Biochemist: The target is a bacterial RidA family protein: MLEHRNPRTLRQPTGTYSQVVTARGGTTVYVAGQVATDPSGAIVGEGDLGAQAGRVFANLRAALEAAGAAPSHVAKLTIYVVGLRAESRDLVNAELREMFGDRPPANTLLGVESLARPEYLLEIDAVAVLD

The starting nanobody, numbered sequentially along the chain, is: QVQLVESGGGLVQPGGSLRLSCAASGFTESLGLMNWYRQVPGQGLEWVTSITRGGYAVYADSVKGRFTVSRDNPKSTVSLQMNSLKPEDTGVYYCMARERTAPPPQHWGQGTQVTVSS

Predicted starting complex, target first:
């Protein structure tokens, strides 16, 4: 069971995240960093952060599903964006809002110089907790 | 089968306006994030704007303040109002949507041409 909190002692979220998520219970699911590849390993949306973000969030959903988890079980995300800008932050927030709605996980969004391969523009890992 | 059909493209002078429309059909559940992309000559596919089911809209820096995206969920349409058009906005504009199934497939339209030329 997840509980989402935005304490008044902290700034209220300015994006799609919760300040604190507490989890109580059962199975912890660790999801490896997801990148914008199809099952054969081919890049989807080369050179295009928006297209890659769409695929990365789809791959995240698929990984959660394989473990019997839904977006509502995700406690924490870390999102890595090559060359993070206001535009890319806005795009990631739209994807987060679409996937998680009003109860987003705790999240760290950061810019990086590069990911494991130069064509990857976005990567997401996650921790979920099943009841 | 999900189909997306774009319309509203055309030839317009710099400073002019166009309104693009994308109609979706054939889906079994509501569509999630709806998007506009463009293929500009000599460049790759470029993200333009996205809008969530709840109406939260985000824009590429190159179009912010000039373009407005909206969606009508009952009619399964997304529209793009393009004002103050510039020659660099010339390209083929594509609508893209994802289903909310698992896995959530992406669907693309065939595109509509926008040409901004004096």
């Amino acid at each position: 069971m997840l509980e989402h909190r935005n304490p008044r002692t902290l700034r209220q979220p300015t994006g799609t995240y919760s300040q604190v998520v507490t989890a109580r219970g059962g199975t912890t699911v660790y999801v490896a960093g997801q990148v914008a590849t199809d099952p054969s390993g081919a890049i989807v949306g080369e050179g295009d952060l928006g297209a890659q973000a769409g695929r990365v969030f789809a791959n995240l959903r698929a990984a959660l599903e394989a473990a019997g988890a839904a977006p509502s079980h995700v406690a924490k995300l870390t999102i890595y964006v090559v060359g993070l800008r206001a535009e890319s932050r806005d795009l990631v927030n739209a994807e987060l809002r679409e996937m998680f709605g009003d109860r987003p996980p705790a999240n760290t969004l950061l810019g990086v110089e590069s990911l494991a391969r130069p064509e990857y523009l976005l990567e997401i890992d996650a921790v979920a907790v099943l009841d | 089968q999900v189909q997306l059909v774009e319309s509203g493209g055309g030839l317009v002078q710099p400073g002019g306006s166009l309104r693009l429309s994308c109609a979706a059909s054939g889906f079994t559940e509501s569509l999630g994030l709806m998007n506009w992309y463009r293929q500009v000559p000599g460049q790759g596919l470029e993200w333009v704007t996205s809008i969530t089911r709840g109406g939260y809209a985000v824009y590429a820096d190159s179009v912010k303040g000039r373009f407005t995206v909206s969606r009508d969920n009952p009619k399964s349409t997304v529209s793009l109002q393009m004002n103050s058009l510039k020659p660099e906005d010339t390209g083929v504009y594509y609508c893209m949507a994802r289903e909310r199934t698992a896995p959530p497939p992406q669907h693309w339209g065939q595109g509509t041409q926008v040409t901004v030329s004096s």

Structural biologist: All structures and binding effects here are computed, and would take experiments to confirm.

Biochemist: What happens with the binder's Arg53 to Leu, Tyr59 to His and Arg98 to Lys?

Structural biologist: The calculation strongly disfavors this mutant and finds no reliable pose. In the baseline, here the starting design, Arg98 of CDR3 forms a salt bridge with target Glu95 and hydrogen-bonds to target Gly54's backbone. Shorter lysine may not reach both, though the CDR2 replacements could also be responsible.

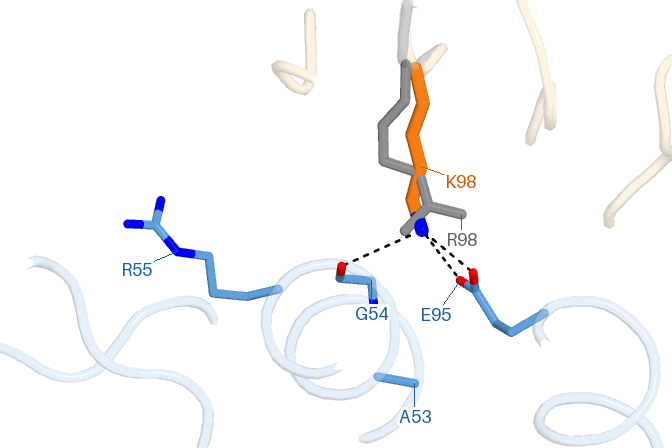
Arg98 to Lys near target Gly54 and Glu95, with the old side chain gray, the new orange and target residues blue. Dashes in these pictures mark polar contacts in a single prediction; only those that persist from model to model count as bonds in the text.

Biochemist: And Tyr56 to Ile, Val58 to Ala and Arg98 to Asp?

Structural biologist: They are expected to hurt badly, leaving no dependable pose. Tyr56 and Val58 of CDR2 cover the target helix from Asp90 to Arg97. Smaller side chains would cover less, and aspartate could repel target Glu95.

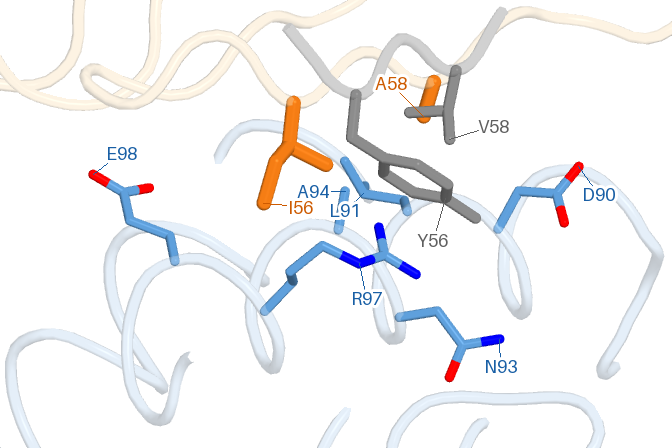
Tyr56 to Ile and Val58 to Ala beside target Asp90, Asn93, Ala94 and Arg97.

Biochemist: What about Thr52 to Ser, Val58 to Thr and Gln106 to Glu?

Structural biologist: The modelled interface deteriorates sharply, with no trustworthy placement. Thr52 and Val58 both rest on target Ala94, while Gln106 only grazes the target. Losing a methyl at 52 and adding polarity at 58 may weaken that nonpolar contact.

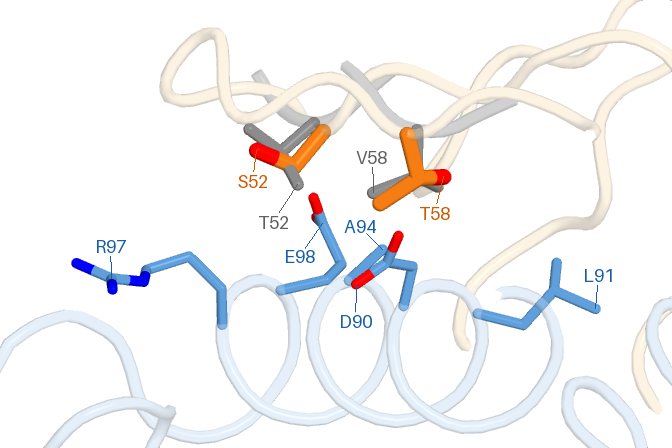
Thr52 to Ser and Val58 to Thr around target Asp90 and Ala94.

Biochemist: How does Pro104 to Ala fare?

Structural biologist: It is favored by the calculation and becomes the baseline. This CDR3 proline lies against target Ala58 and Arg61, whereas alanine only brushes Arg55 and Ala58. Binder Pro103 gains a backbone hydrogen bond to target Arg55, so removing the ring may let the loop settle better. That apparently outweighs framework Tyr37 losing its bond to target Ala51, and binder Arg100 nearing the like-charged target Arg61.

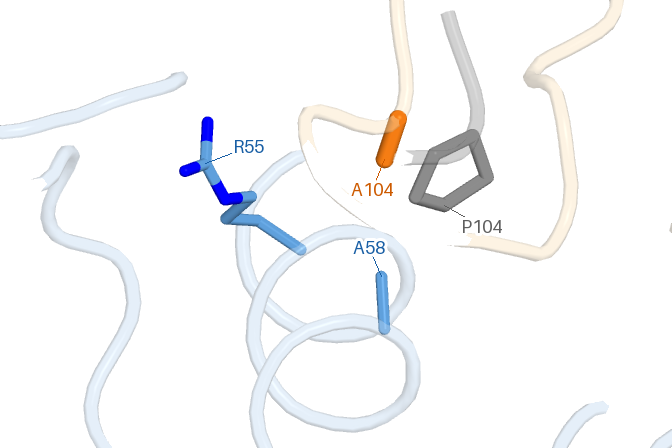
Pro104 to Ala near target Arg55 and Ala58, with the old binder overlaid on the new pose.

Biochemist: And Gly32 to Leu, in CDR1?

Structural biologist: That is expected to hurt. Leucine presses against target Glu98, which glycine hardly touches. A greasy group may suit that carboxylate poorly, or the loop may need glycine's flexibility.

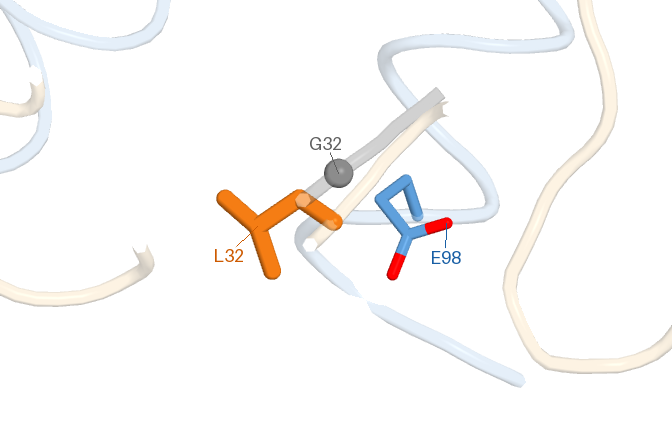
Gly32 to Leu beside target Glu98.

Biochemist: What of Gly54 to Asp, Ala102 to Ser and Pro103 to Asp?

Structural biologist: The modelled interface improves, and all three are carried forward. Position 54 in CDR2 goes from no stable contact to a salt bridge with target Arg97. Ser102 fits against target Arg61 and Ala62 and hydrogen-bonds to Glu65, which alanine's side chain cannot do. Asp103 keeps the backbone bond to target Arg55, and Arg100 gains one to target Arg61. The new polar pairings plausibly help, but none is isolated.

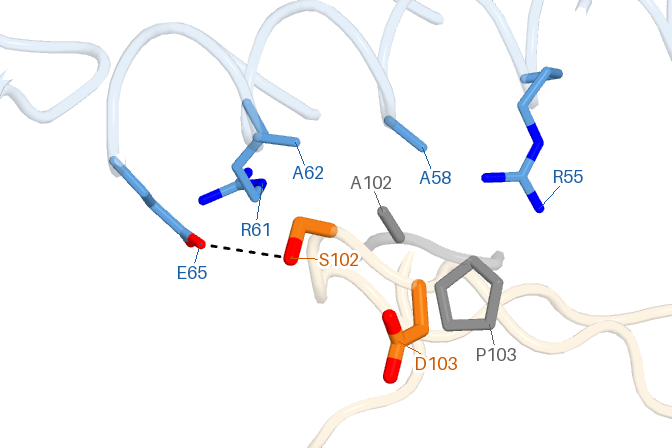
Ala102 to Ser and Pro103 to Asp near target Arg55, Arg61, Ala62 and Glu65.

Biochemist: Next, Asp54 to Arg, Tyr56 to Arg and Tyr59 to Ser?

Structural biologist: These are heavily disfavored. The nanobody adopts a different pose, pairing Arg54 with target Asp48 and Arg56 with target Glu95, while Ser59 makes a backbone bond to target Glu98. These contacts apparently cannot replace the bridge to target Arg97 and Tyr56's packing.

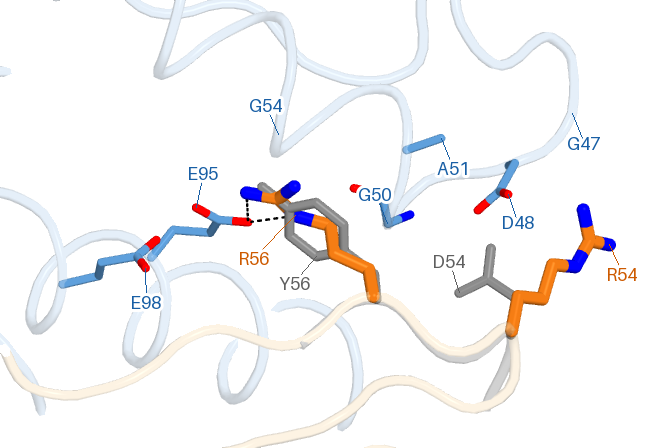
Asp54 to Arg and Tyr56 to Arg near target Asp48 and Glu95, with the old binder overlaid on the new pose.

Biochemist: How about Leu33 to Ile, Ser50 to Ala and Tyr59 to Ile?

Structural biologist: They are expected to help, and join the baseline. Ile33 in CDR1 keeps leucine's contacts with target Ala94, Glu95 and Glu98. Ala50 now grazes target Leu91, and position 59 still just skims Glu87. Elsewhere, Tyr37 hydrogen-bonds to target Asp48 and Tyr56 to target Asn93, while Thr52 and Asp54 lose some packing. The gain may come from subtle reseating.

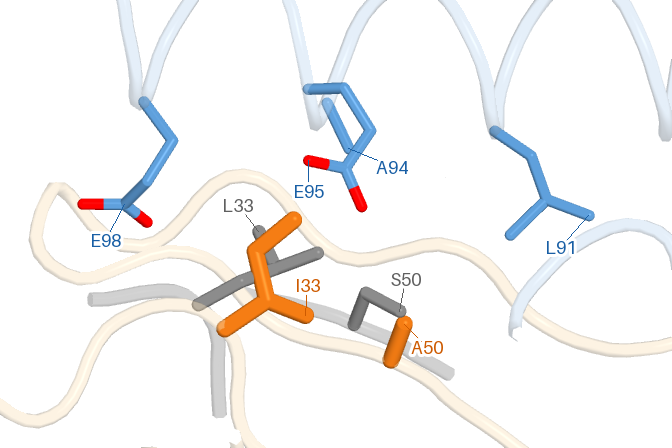
Leu33 to Ile and Ser50 to Ala facing target Leu91, Ala94, Glu95 and Glu98.

Biochemist: And Ile33 to Arg, Tyr56 to Lys and Arg98 to Ser?

Structural biologist: The calculation goes strongly against them, with no credible pose. Arginine may be too long for Ile33's place on the helix, lysine lacks Tyr56's ring, and serine cannot form the salt bridge to target Glu95.

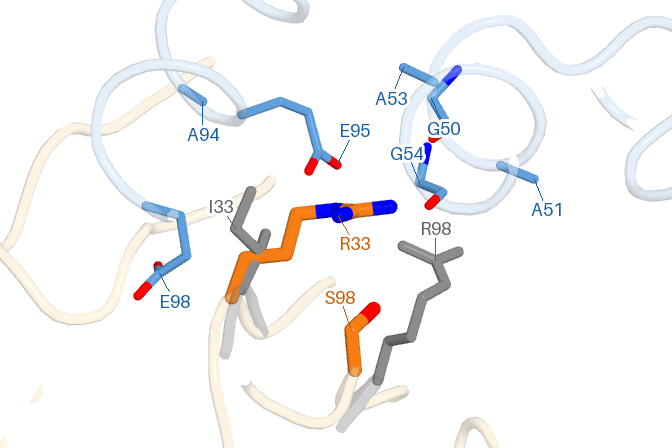
Ile33 to Arg and Arg98 to Ser near target Gly54 and Glu95, overlaid on the earlier pose.

Biochemist: What about Ile33 to Val, Arg98 to Lys and Arg100 to Tyr?

Structural biologist: The modelled interface deteriorates greatly. Val33 keeps only target Glu98 of isoleucine's partners, and Lys98 misses target Glu95 despite its charge. Tyr100 hydrogen-bonds to target Arg61 and Glu98's backbone but gives up arginine's salt bridge to Glu98. Binder Arg53 picks up that pairing, apparently without compensating.

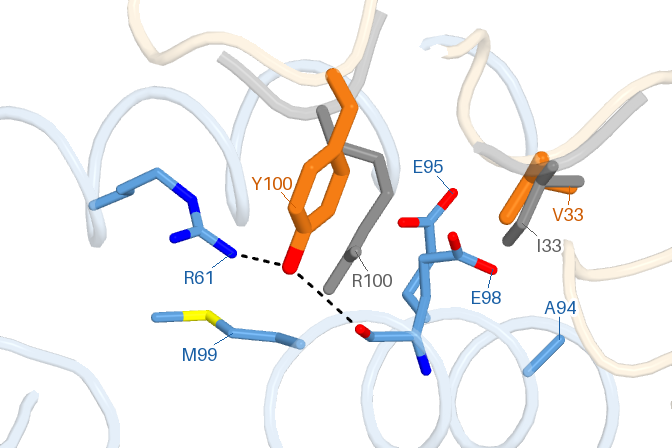
Ile33 to Val and Arg100 to Tyr near target Arg61, Glu95 and Glu98.

Biochemist: And Tyr56 to Asn, Ile59 to His and Arg98 to Leu?

Structural biologist: They are expected to do serious harm, and no convincing pose emerges. Asparagine offers little of tyrosine's broad surface against target Asn93, Ala94 and Arg97, and leucine has no charge for Glu95. Either loss could matter.

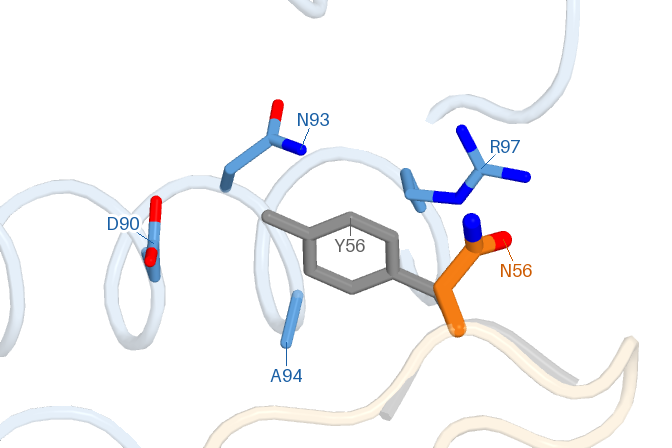
Tyr56 to Asn beside target Asn93, Ala94 and Arg97, overlaid on the earlier pose.

Biochemist: How do Gly32 to Arg, Val58 to His and Ser102 to Trp do?

Structural biologist: They are strongly disfavored, and the placement is uncertain. All add bulk, which may crowd Val58's seat on target Asp90 and Leu91, or Ser102's beside Ala62. Serine's hydroxyl, the partner for target Glu65, also disappears.

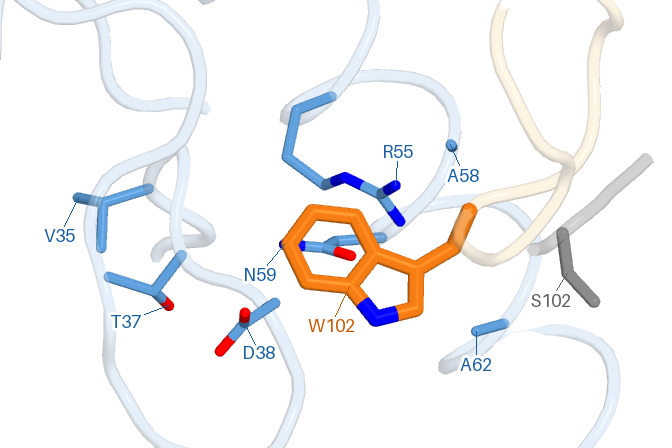
Ser102 to Trp near target Ala58 and Ala62, overlaid on the earlier pose.

Biochemist: And Thr101 to Asn?

Structural biologist: The modelled interface deteriorates. Threonine lightly touches target Ala58 and Arg61, while asparagine makes no lasting contact. Asp103 loses its bond to target Arg55, and Asp54 approaches the like-charged target Glu98. Threonine may therefore help shape CDR3.

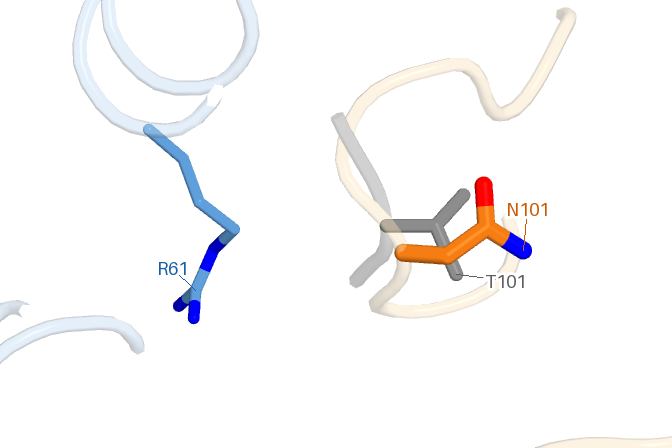
Thr101 to Asn near target Arg61.

Biochemist: What of Ile33 to Arg, Arg53 to Tyr and Asp54 to Gly?

Structural biologist: They are expected to hurt severely, with no reliable pose. Glycine removes the bridge to target Arg97, and tyrosine removes a positive charge beside target Glu98. Since the starting design docks with glycine there, the other replacements seem likelier causes.

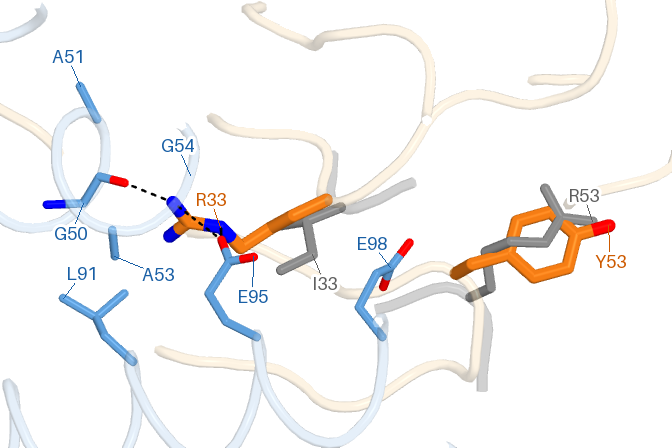
Ile33 to Arg and Arg53 to Tyr near target Glu95 and Glu98.

Biochemist: And Ile33 to Val, Asp54 to Glu and Asp103 to Ile?

Structural biologist: The calculation disfavors them by a wide margin. Val33 loses target Ala94, Glu54 no longer pairs with Arg97, and Ile103 loses the backbone bond to Arg55. Side-chain length seems to matter even when the chemistry is preserved.

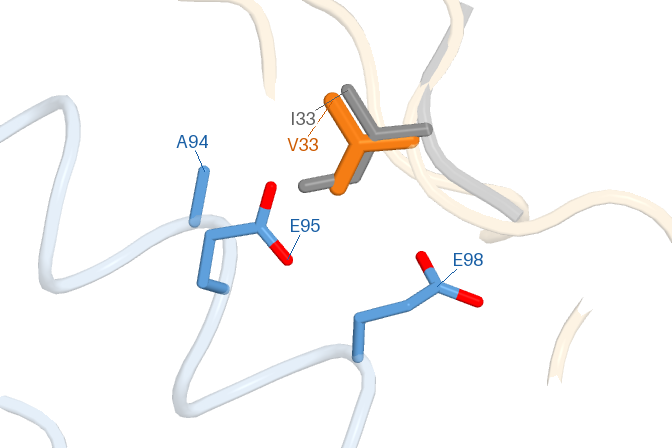
Ile33 to Val facing target Ala94, Glu95 and Glu98.

Biochemist: What about Thr52 to Ser, Arg98 to Trp and Asp103 to Arg?

Structural biologist: They are expected to hurt. Ser52 trades target Ala94 for Glu98, and Arg103 keeps the backbone bond to Arg55. Trp98 forfeits the salt bridge but lies against target Ala51, Gly54 and Arg55, which may explain why this mutant suffers less than others lacking Arg98.

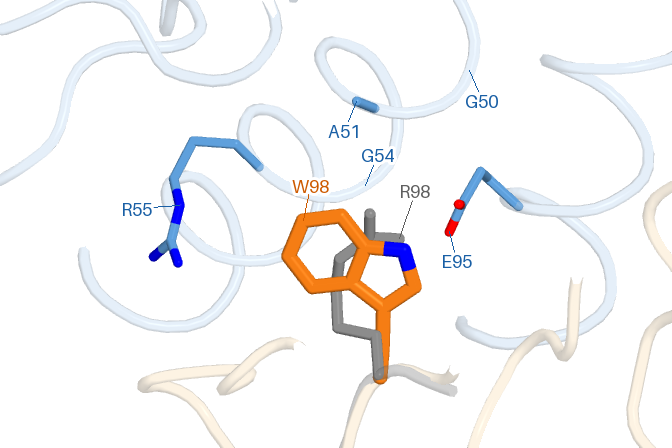
Arg98 to Trp beside target Ala51, Gly54, Arg55 and Glu95.

Biochemist: Which design comes out best overall?

Structural biologist: The one adding Ile33, Ala50, Asp54, Ile59, Ser102, Asp103 and Ala104 is predicted to be far better than the start, with a confidently modelled interface: QVQLVESGGGLVQPGGSLRLSCAASGFTESLGIMNWYRQVPGQGLEWVTAITRDGYAVIADSVKGRFTVSRDNPKSTVSLQMNSLKPEDTGVYYCMARERTSDAPQHWGQGTQVTVSS

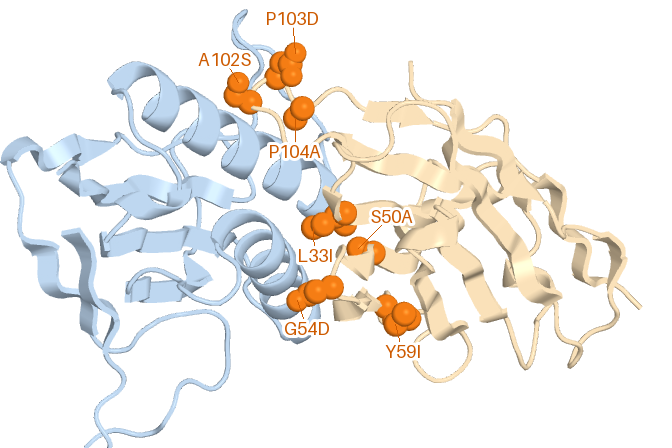
The final complex, with the target pale blue, the binder pale orange and changed side chains as orange spheres.

Biochemist: So what does this target want from a binder?

Structural biologist: The predictions favor close packing along the target's Glu87 to Glu98 helix, from Ile33, Trp47, Thr52, aromatic Tyr56 and nonpolar Val58. Around that, they favor charges of the right length: binder Arg98 for target Glu95, Arg100 for target Glu98 and Asp54 for target Arg97. Tyr37 bonds to target Asp48, while small, polar Ser102 and the CDR3 backbone engage Glu65, Arg61 and Arg55.

Single replacements support alanine over proline at binder position 104, and argue against leucine at 32 and asparagine at 101. Mutants that replace Arg98 or Tyr56, shrink Ile33 or put a bulky residue at 102 all fare worse in the calculation, though always with other replacements present, so those warnings are less certain.